# Mutations in a minibinder against 6-carboxytetrahydropterin synthase

The target was 6-carboxytetrahydropterin synthase from Methanosarcinales, or possibly one domain of it. Its site combined an aromatic helical patch, a polar loop and strands bearing charged side chains. The binder was a helical protein of 64 residues.

Target sequence: MSIEKETMKLFIEINTRFEGMHRWDNAPEAVFFLRNTHRHEFHVQARIQTYHDDRELEFILVKKQIEEWIRALSFDLGQKSCEMLAKELAAFLLDKYGDGRQRHVEVKVSEDGENGALVLYDGC

Starting binder: SRAERRVILDSFDEFFRWFRELAEDGGLTPLELRFFRKQYVDDVRLFRRYGIDVDFRAFRRLLQ

Folding the sequences together gives this model.
Amino acid sequence: MSIEKETMKLFIEINTRFEGMHRWDNAPEAVFFLRNTHRHEFHVQARIQTYHDDRELEFILVKKQIEEWIRALSFDLGQKSCEMLAKELAAFLLDKYGDGRQRHVEVKVSEDGENGALVLYDGC
Amino acid sequence: SRAERRVILDSFDEFFRWFRELAEDGGLTPLELRFFRKQYVDDVRLFRRYGIDVDFRAFRRLLQ
Repeated sequence: MSIEKETMKLFIEINTRFEGMHRWDNAPEAVFFLRNTHRHEFHVQARIQTYHDDRELEFILVKKQIEEWIRALSFDLGQKSCEMLAKELAAFLLDKYGDGRQRHVEVKVSEDGENGALVLYDGC
Repeated sequence: SRAERRVILDSFDEFFRWFRELAEDGGLTPLELRFFRKQYVDDVRLFRRYGIDVDFRAFRRLLQ
């Protein structure tokens, strides 16, 4: 036996990227330049708990759903932060794949592969 | 798409006008310079991806 007992959780992981622009109108003076609309390559990582190790959720199909969600976004995200985007995608994934089972879902959204936000929905 | 290219170009024109005014009004702080250098990299990539032909020489000059 090579694994932890009942504490192991198994996840699929999806990575994708998209271009967008956003701003923060109320940015503090120290980073006042964030008040102007600026552009990023947003990096997205999603992890969704699976309940068995034989492709219960197929990650190519899940990635397709995430990318469809992304395509529905406006290029101009307005005042949406990485935190807001991560929460919105996590909510979408919970709605799509929850199915009455409280899956763990993690979503990370980062700017240019650097700084970002992480949301964890702990299914239990 | 043509609509997305217009949104990108309009955003860039507004951003660059603002950047130039800020740079010429007393120079850029190190934090500002880092931000604008990152924006330059993002815009070069974005414009290449969307097939938008823009001369970035003026932008690069302000980053010096």

All structures and binding changes described here were predicted by computation, and none was observed experimentally.

At the start, binder helix 1 ran past target F75, M21, N36 and F32. Helix 2 covered target F32, F33, L34 and H38 and reached the charged E19, R39, D112 and E114. Each candidate was made from, and compared with, the best design so far, called the reference. Mutations always refer to the binder.

## L22I, Q39D and D42R

The combination of L22I, Q39D and D42R was predicted to be harmful. Binder I22 still packed on target F32, and binder R42 turned a like-charge approach to target D112 into a salt bridge. Binder D39 paired with target R39 but gave up the glutamine's hydrogen bonds and packing, while binder R45 lost target E41. The new charge pairs apparently did not offset the losses.

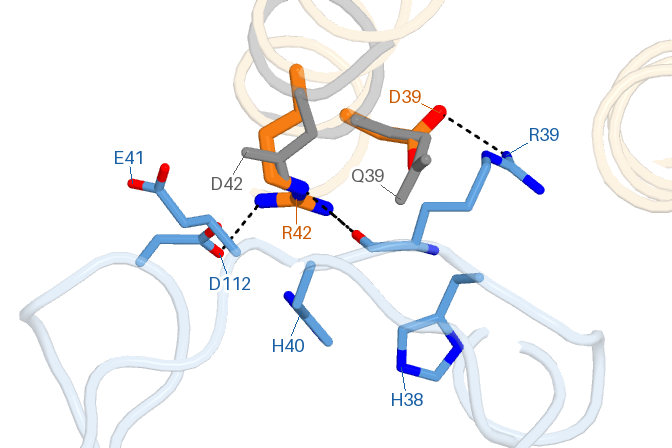
D42R and Q39D near target H38, R39, H40, E41 and D112, with old side chains gray, new ones orange and target residues blue. The close-ups each come from a single predicted structure, whose polar contacts are dashed; the discussion ignores those that don't recur across predictions.

## Q39L and D42A

With Q39L and D42A, the candidate was far less likely to bind, by the model. Neither new side chain could hydrogen-bond to target R39 as binder Q39 had. The binder could not be placed reliably, however, so the cause remained uncertain.

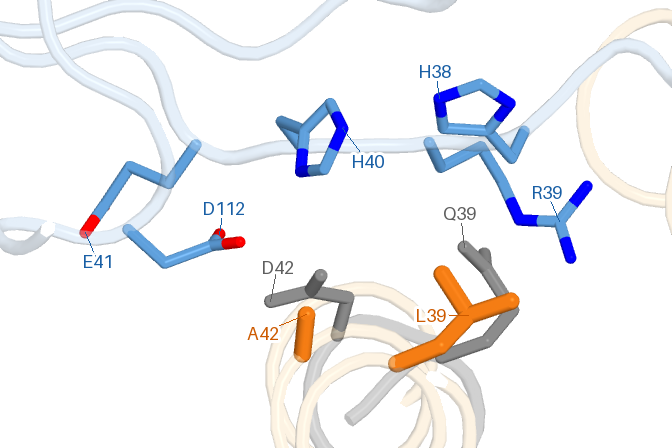
Q39L and D42A near target H38, R39, H40 and D112.

## E32Q

E32Q was predicted to be harmless but brought no gain. The glutamine lay against target F32 and F33 just as the glutamate had, suggesting that this contact did not depend on charge. The starting design remained the reference.

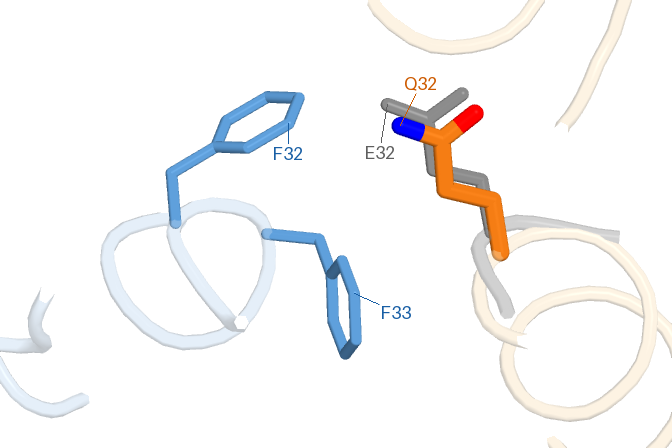
E32Q beside target F32 and F33.

## Q39W and D42F

Predicted affinity was much lower with Q39W and D42F. Binder W39 packed on target F33, L34 and H38, and binder F42 on the polar stretch of target E19, R39, H40 and E41. The glutamine's hydrogen bonds disappeared, binder F35 lost target L34 and H38, and binder R45 lost its salt bridge to target E19. The bulky rings seemed to displace existing interactions.

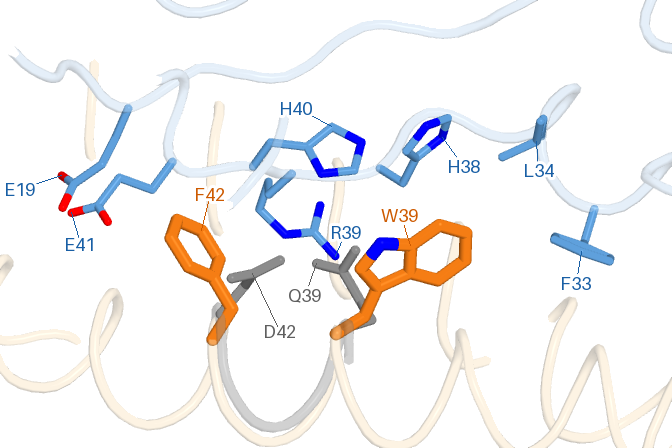
Q39W and D42F among target E19, F33, L34, H38, R39, H40 and E41.

## L31P and D42E

L31P with D42E made binding less likely, by the model. The proline only grazed target F33, where the leucine had packed, and could also have disturbed helix 2. The longer E42 brought its negative charge close to both target E19 and D112, and binder Q39 lost a hydrogen bond to target R39. Either mutation could have been responsible.

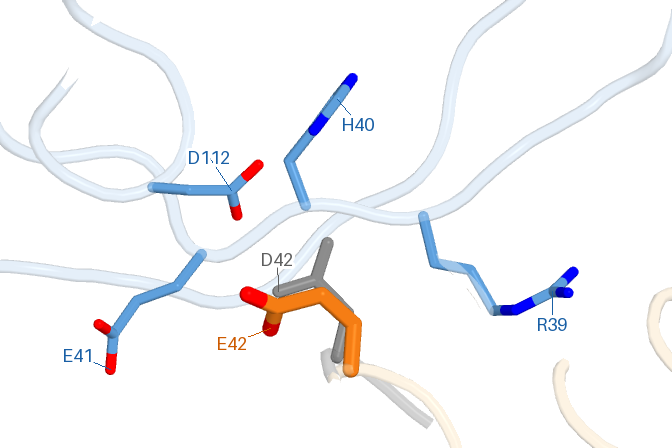
D42E near target R39, H40, E41 and D112.

## F35T and L46Y

The pair F35T and L46Y was predicted to be very harmful. Binder F35 had packed on target F33, L34 and H38, and binder L46 on target E19, R39 and F75. No dependable bound structure emerged, so a gap left by threonine and crowding by tyrosine were only possible explanations.

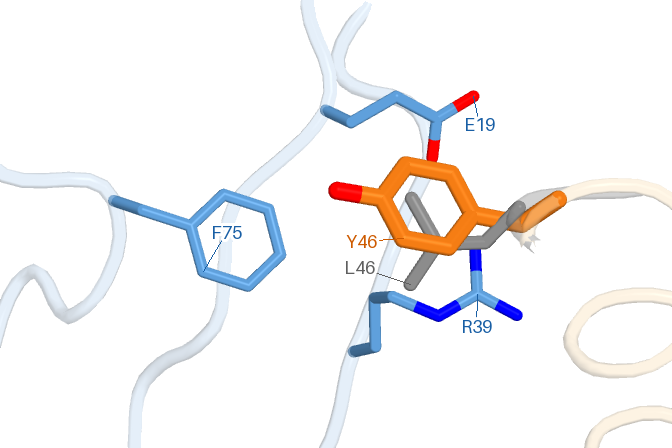
L46Y near target E19, R39 and F75.

## F15N

F15N raised predicted affinity. The phenylalanine had only brushed target T37, H38 and R39, whereas the asparagine hydrogen-bonded to target N36. Helix 1 also gained packing on target F75 and D76 and a bond from the backbone of binder S11 to target N36. Meanwhile binder S11 lost target M21 and R39, and binder F35 lost target L34. A small amide probably suited this polar loop better than a poorly packed ring. This candidate became the reference.

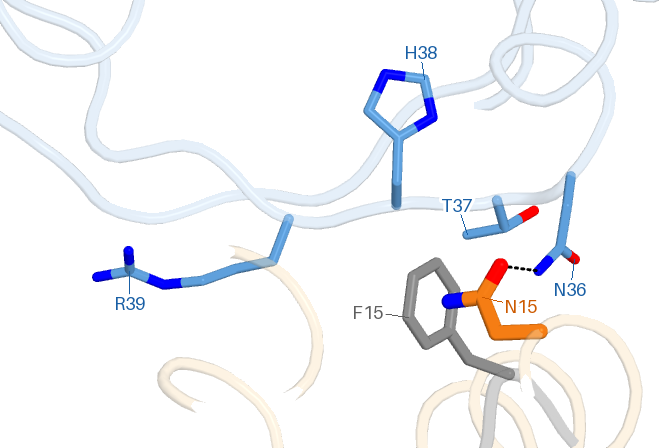
F15N beside target N36, T37, H38 and R39.

## E4R and E14Q

Together, E4R and E14Q were predicted to be helpful. Both positions kept their partners, with binder R4 on target F75 and binder Q14 on target N36. Binder V7 gained target M21, and binder W18 lost target R35. These small shifts did not clearly explain the gain, although removing negative charge may have contributed. Both mutations were carried forward.

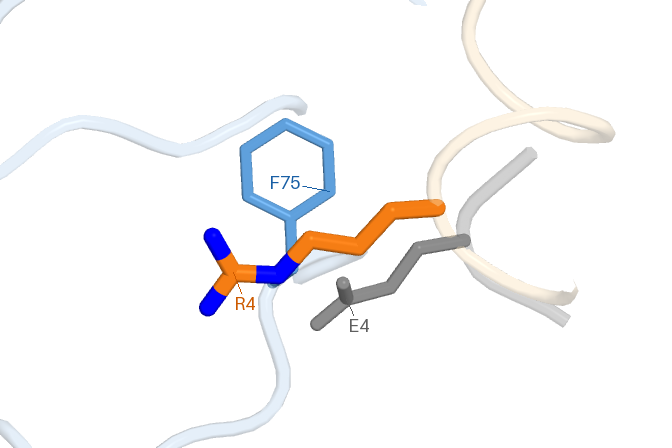
E4R beside target F75.

## S11A, E32A and D53R

A candidate carrying S11A, E32A and D53R had much lower predicted affinity. Binder A11 packed on target M21 but lacked the hydrogen bonds that S11 had made to target N36 and the T37 backbone. Binder A32 stayed on target F32 and F33, and position 53 had no stable contact before or after. Binder R34 also lost its salt bridge to target E114, and binder K38 its bond to the target R39 backbone. Removal of the serine hydroxyl was a plausible, unproven cause.

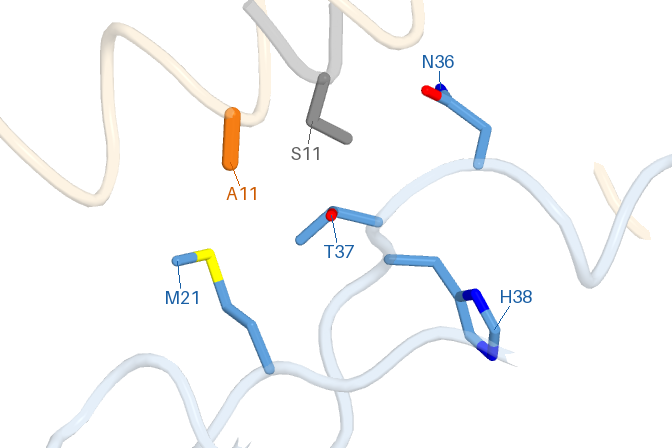
S11A near target M21, N36, T37 and H38.

## W18S, E32A and Q39I

The model rated the binder more likely to bind with W18S, E32A and Q39I. Binder S18 exchanged the tryptophan's packing on target F32, F33 and N36 for a hydrogen bond to N36. Binder A32 retained both target phenylalanines. Binder Q39 had by now only a marginal contact with the target, and the isoleucine packed on target H38.

Binder V7 gained target F75, and binder I8 and S11 gained target M21, though S11 lost its backbone bond to target N36. Removing the large ring may have let helix 1 settle closer, but no mutation could be credited alone. All three entered the reference.

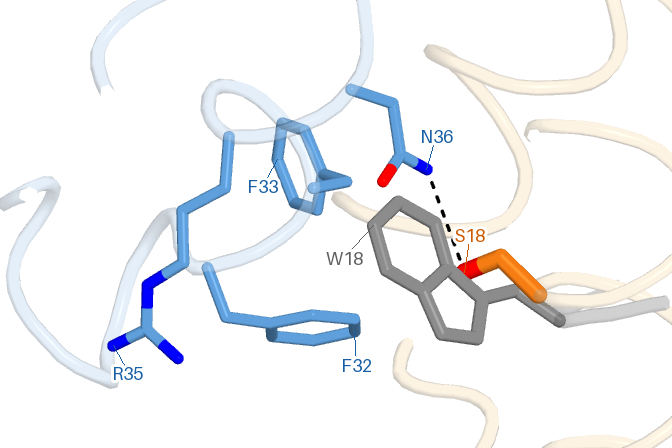
W18S near target F32, F33, R35 and N36.

## A32E and D42N

A32E with D42N lowered predicted affinity sharply. The restored glutamate packed on target F33 but not F32. In the reference, binder D42 formed a salt bridge with target R39, which the neutral asparagine replaced with hydrogen bonds. Binder I8 and S11 lost target M21, and binder K38 lost its bond to the target R39 backbone. Since earlier references had accommodated E32, the missing salt bridge was a reasonable suspect.

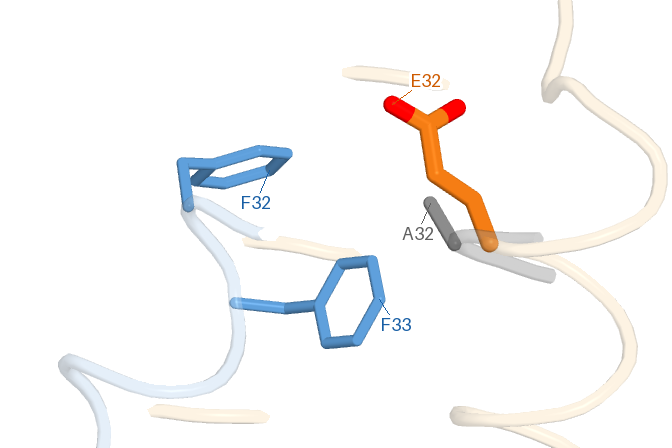
A32E beside target F32 and F33.

## V41R

V41R left predicted affinity about the same. Neither side chain held a lasting contact with the target, and a new like-charge approach of binder R45 to target R39 had no evident cost. The mutation was not kept.

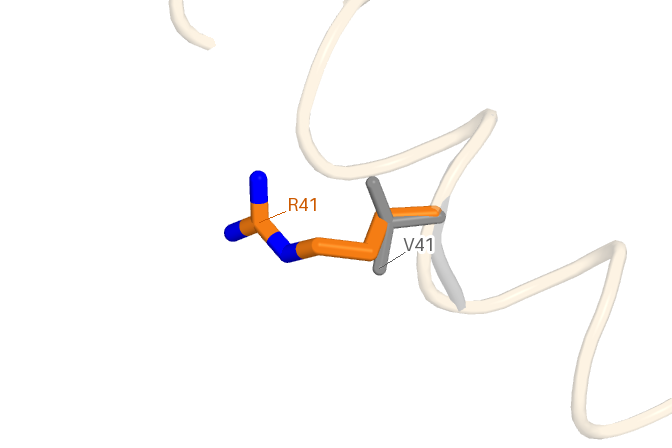
V41R, with no target residue near enough to show.

## R48A

The model found R48A harmless, with no benefit. This helix 2 position did not engage the target as arginine or alanine, and the reference was retained.

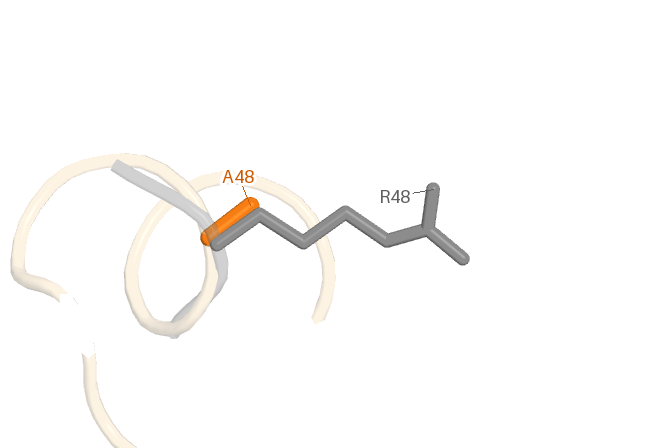
R48A, with no target residue in drawing range.

## G27R

With G27R, the binder was about as likely to bind as before, by the model. The loop position made no consistent target contact with either residue, and the reference kept its glycine.

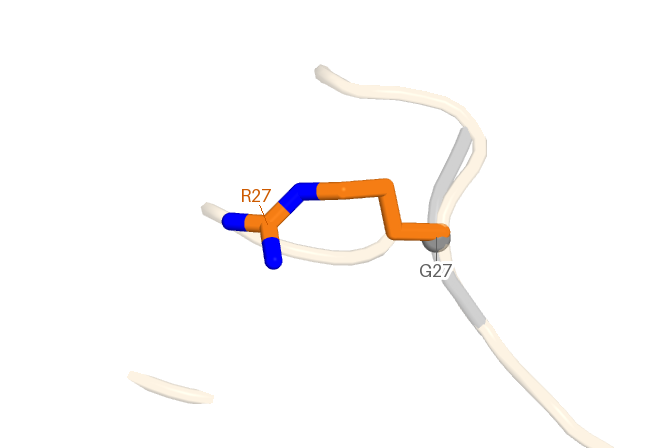
G27R, too far from the target for any of its residues to appear.

## F35G, I52L and A58P

Predicted affinity was lower with F35G, I52L and A58P. Glycine scarcely reached target F33, whereas binder F35 had packed on F33, L34 and H38. Binder F36 moved onto target F32 and F33, binder L31 shifted from target F33 to V31, and binder I8 and S11 lost target M21. Positions 52 and 58 stayed off the interface, pointing to the missing ring, although the proline could have strained helix 3.

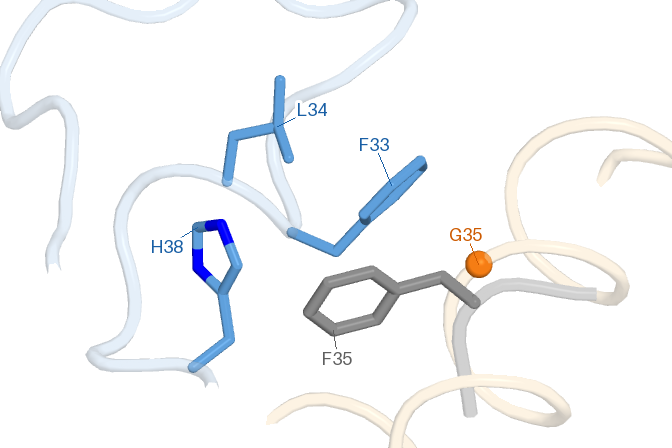
F35G near target F33, L34 and H38.

## R4Y and L46V

R4Y combined with L46V was predicted to be harmful. Binder Y4 still packed on target F75, and binder V46 on target R39. However, binder I8 lost target M21, and binder D42 no longer packed on target R39. The shorter valine may have supported that region less well, but the tyrosine's effect could not be separated.

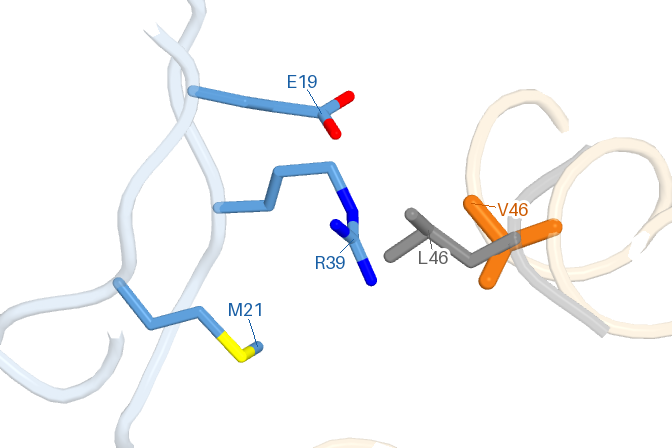
L46V near target E19, M21 and R39.

## R4E and L31A

R4E and L31A together produced no appreciable change in predicted affinity. Binder E4 stayed on target F75, and binder A31 on target F33. Unless the effects cancelled, neither the positive charge at position 4 nor the leucine's bulk was essential. Neither mutation was adopted.

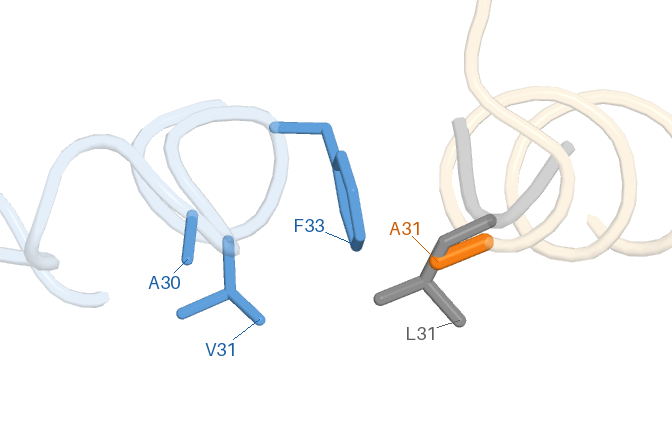
L31A near target A30, V31 and F33.

## F35G and K38R

F35G paired with K38R was much less likely to bind, by the model. Glycine again left target L34 and H38 without the ring and hardly met F33. Binder F36 moved in, while binder L31 lost target F33 and binder I8 and S11 lost target M21. Binder R38 formed salt bridges with target D112 and E114, but lacked the lysine's hydrogen bond to the target R39 backbone. The added charge pairing apparently could not make up for these losses.

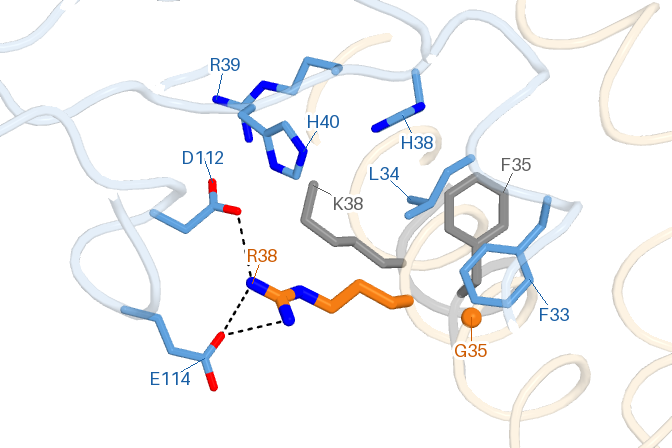
K38R and F35G near target F33, L34, H38, R39, D112 and E114.

## Final design

The best design carried E4R, E14Q, F15N, W18S, E32A and Q39I. Its predicted affinity was much higher than that of the start, and its interface was modelled with confidence.

Final binder: SRARRRVILDSFDQNFRSFRELAEDGGLTPLALRFFRKIYVDDVRLFRRYGIDVDFRAFRRLLQ

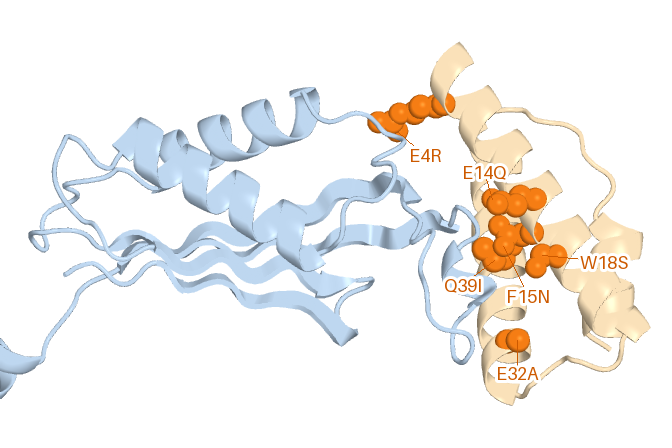
The final complex, with the target pale blue, the binder pale orange and side chains that differ from the start as orange spheres.

## What the predictions favored

Along helix 1, the predictions favored small or amide-bearing polar side chains facing target N36 and T37, supplied by binder S11, Q14, N15 and S18. F15N was the only gain traced to a single mutation. Nonpolar binder V7 and I8 covered target M21 and F75, and binder L22 met target F32.

On helix 2, the favored arrangement placed the ring of binder F35 against target F33, L34 and H38, flanked by nonpolar L31, A32 and I39. Binder R34, K38, D42 and R49 paired with opposite charges on target E114, D112, R39 and E19, respectively, while binder L46 packed on target R39.

Every candidate that replaced binder F35 or D42 was predicted to bind less well, although each also carried other mutations. With the same caveat, the predictions argued against removing the hydroxyl at binder position 11, placing large rings at 39 and 42, or putting proline at 31. Mutations away from the interface, at binder positions 27, 41 and 48, offered no predicted benefit.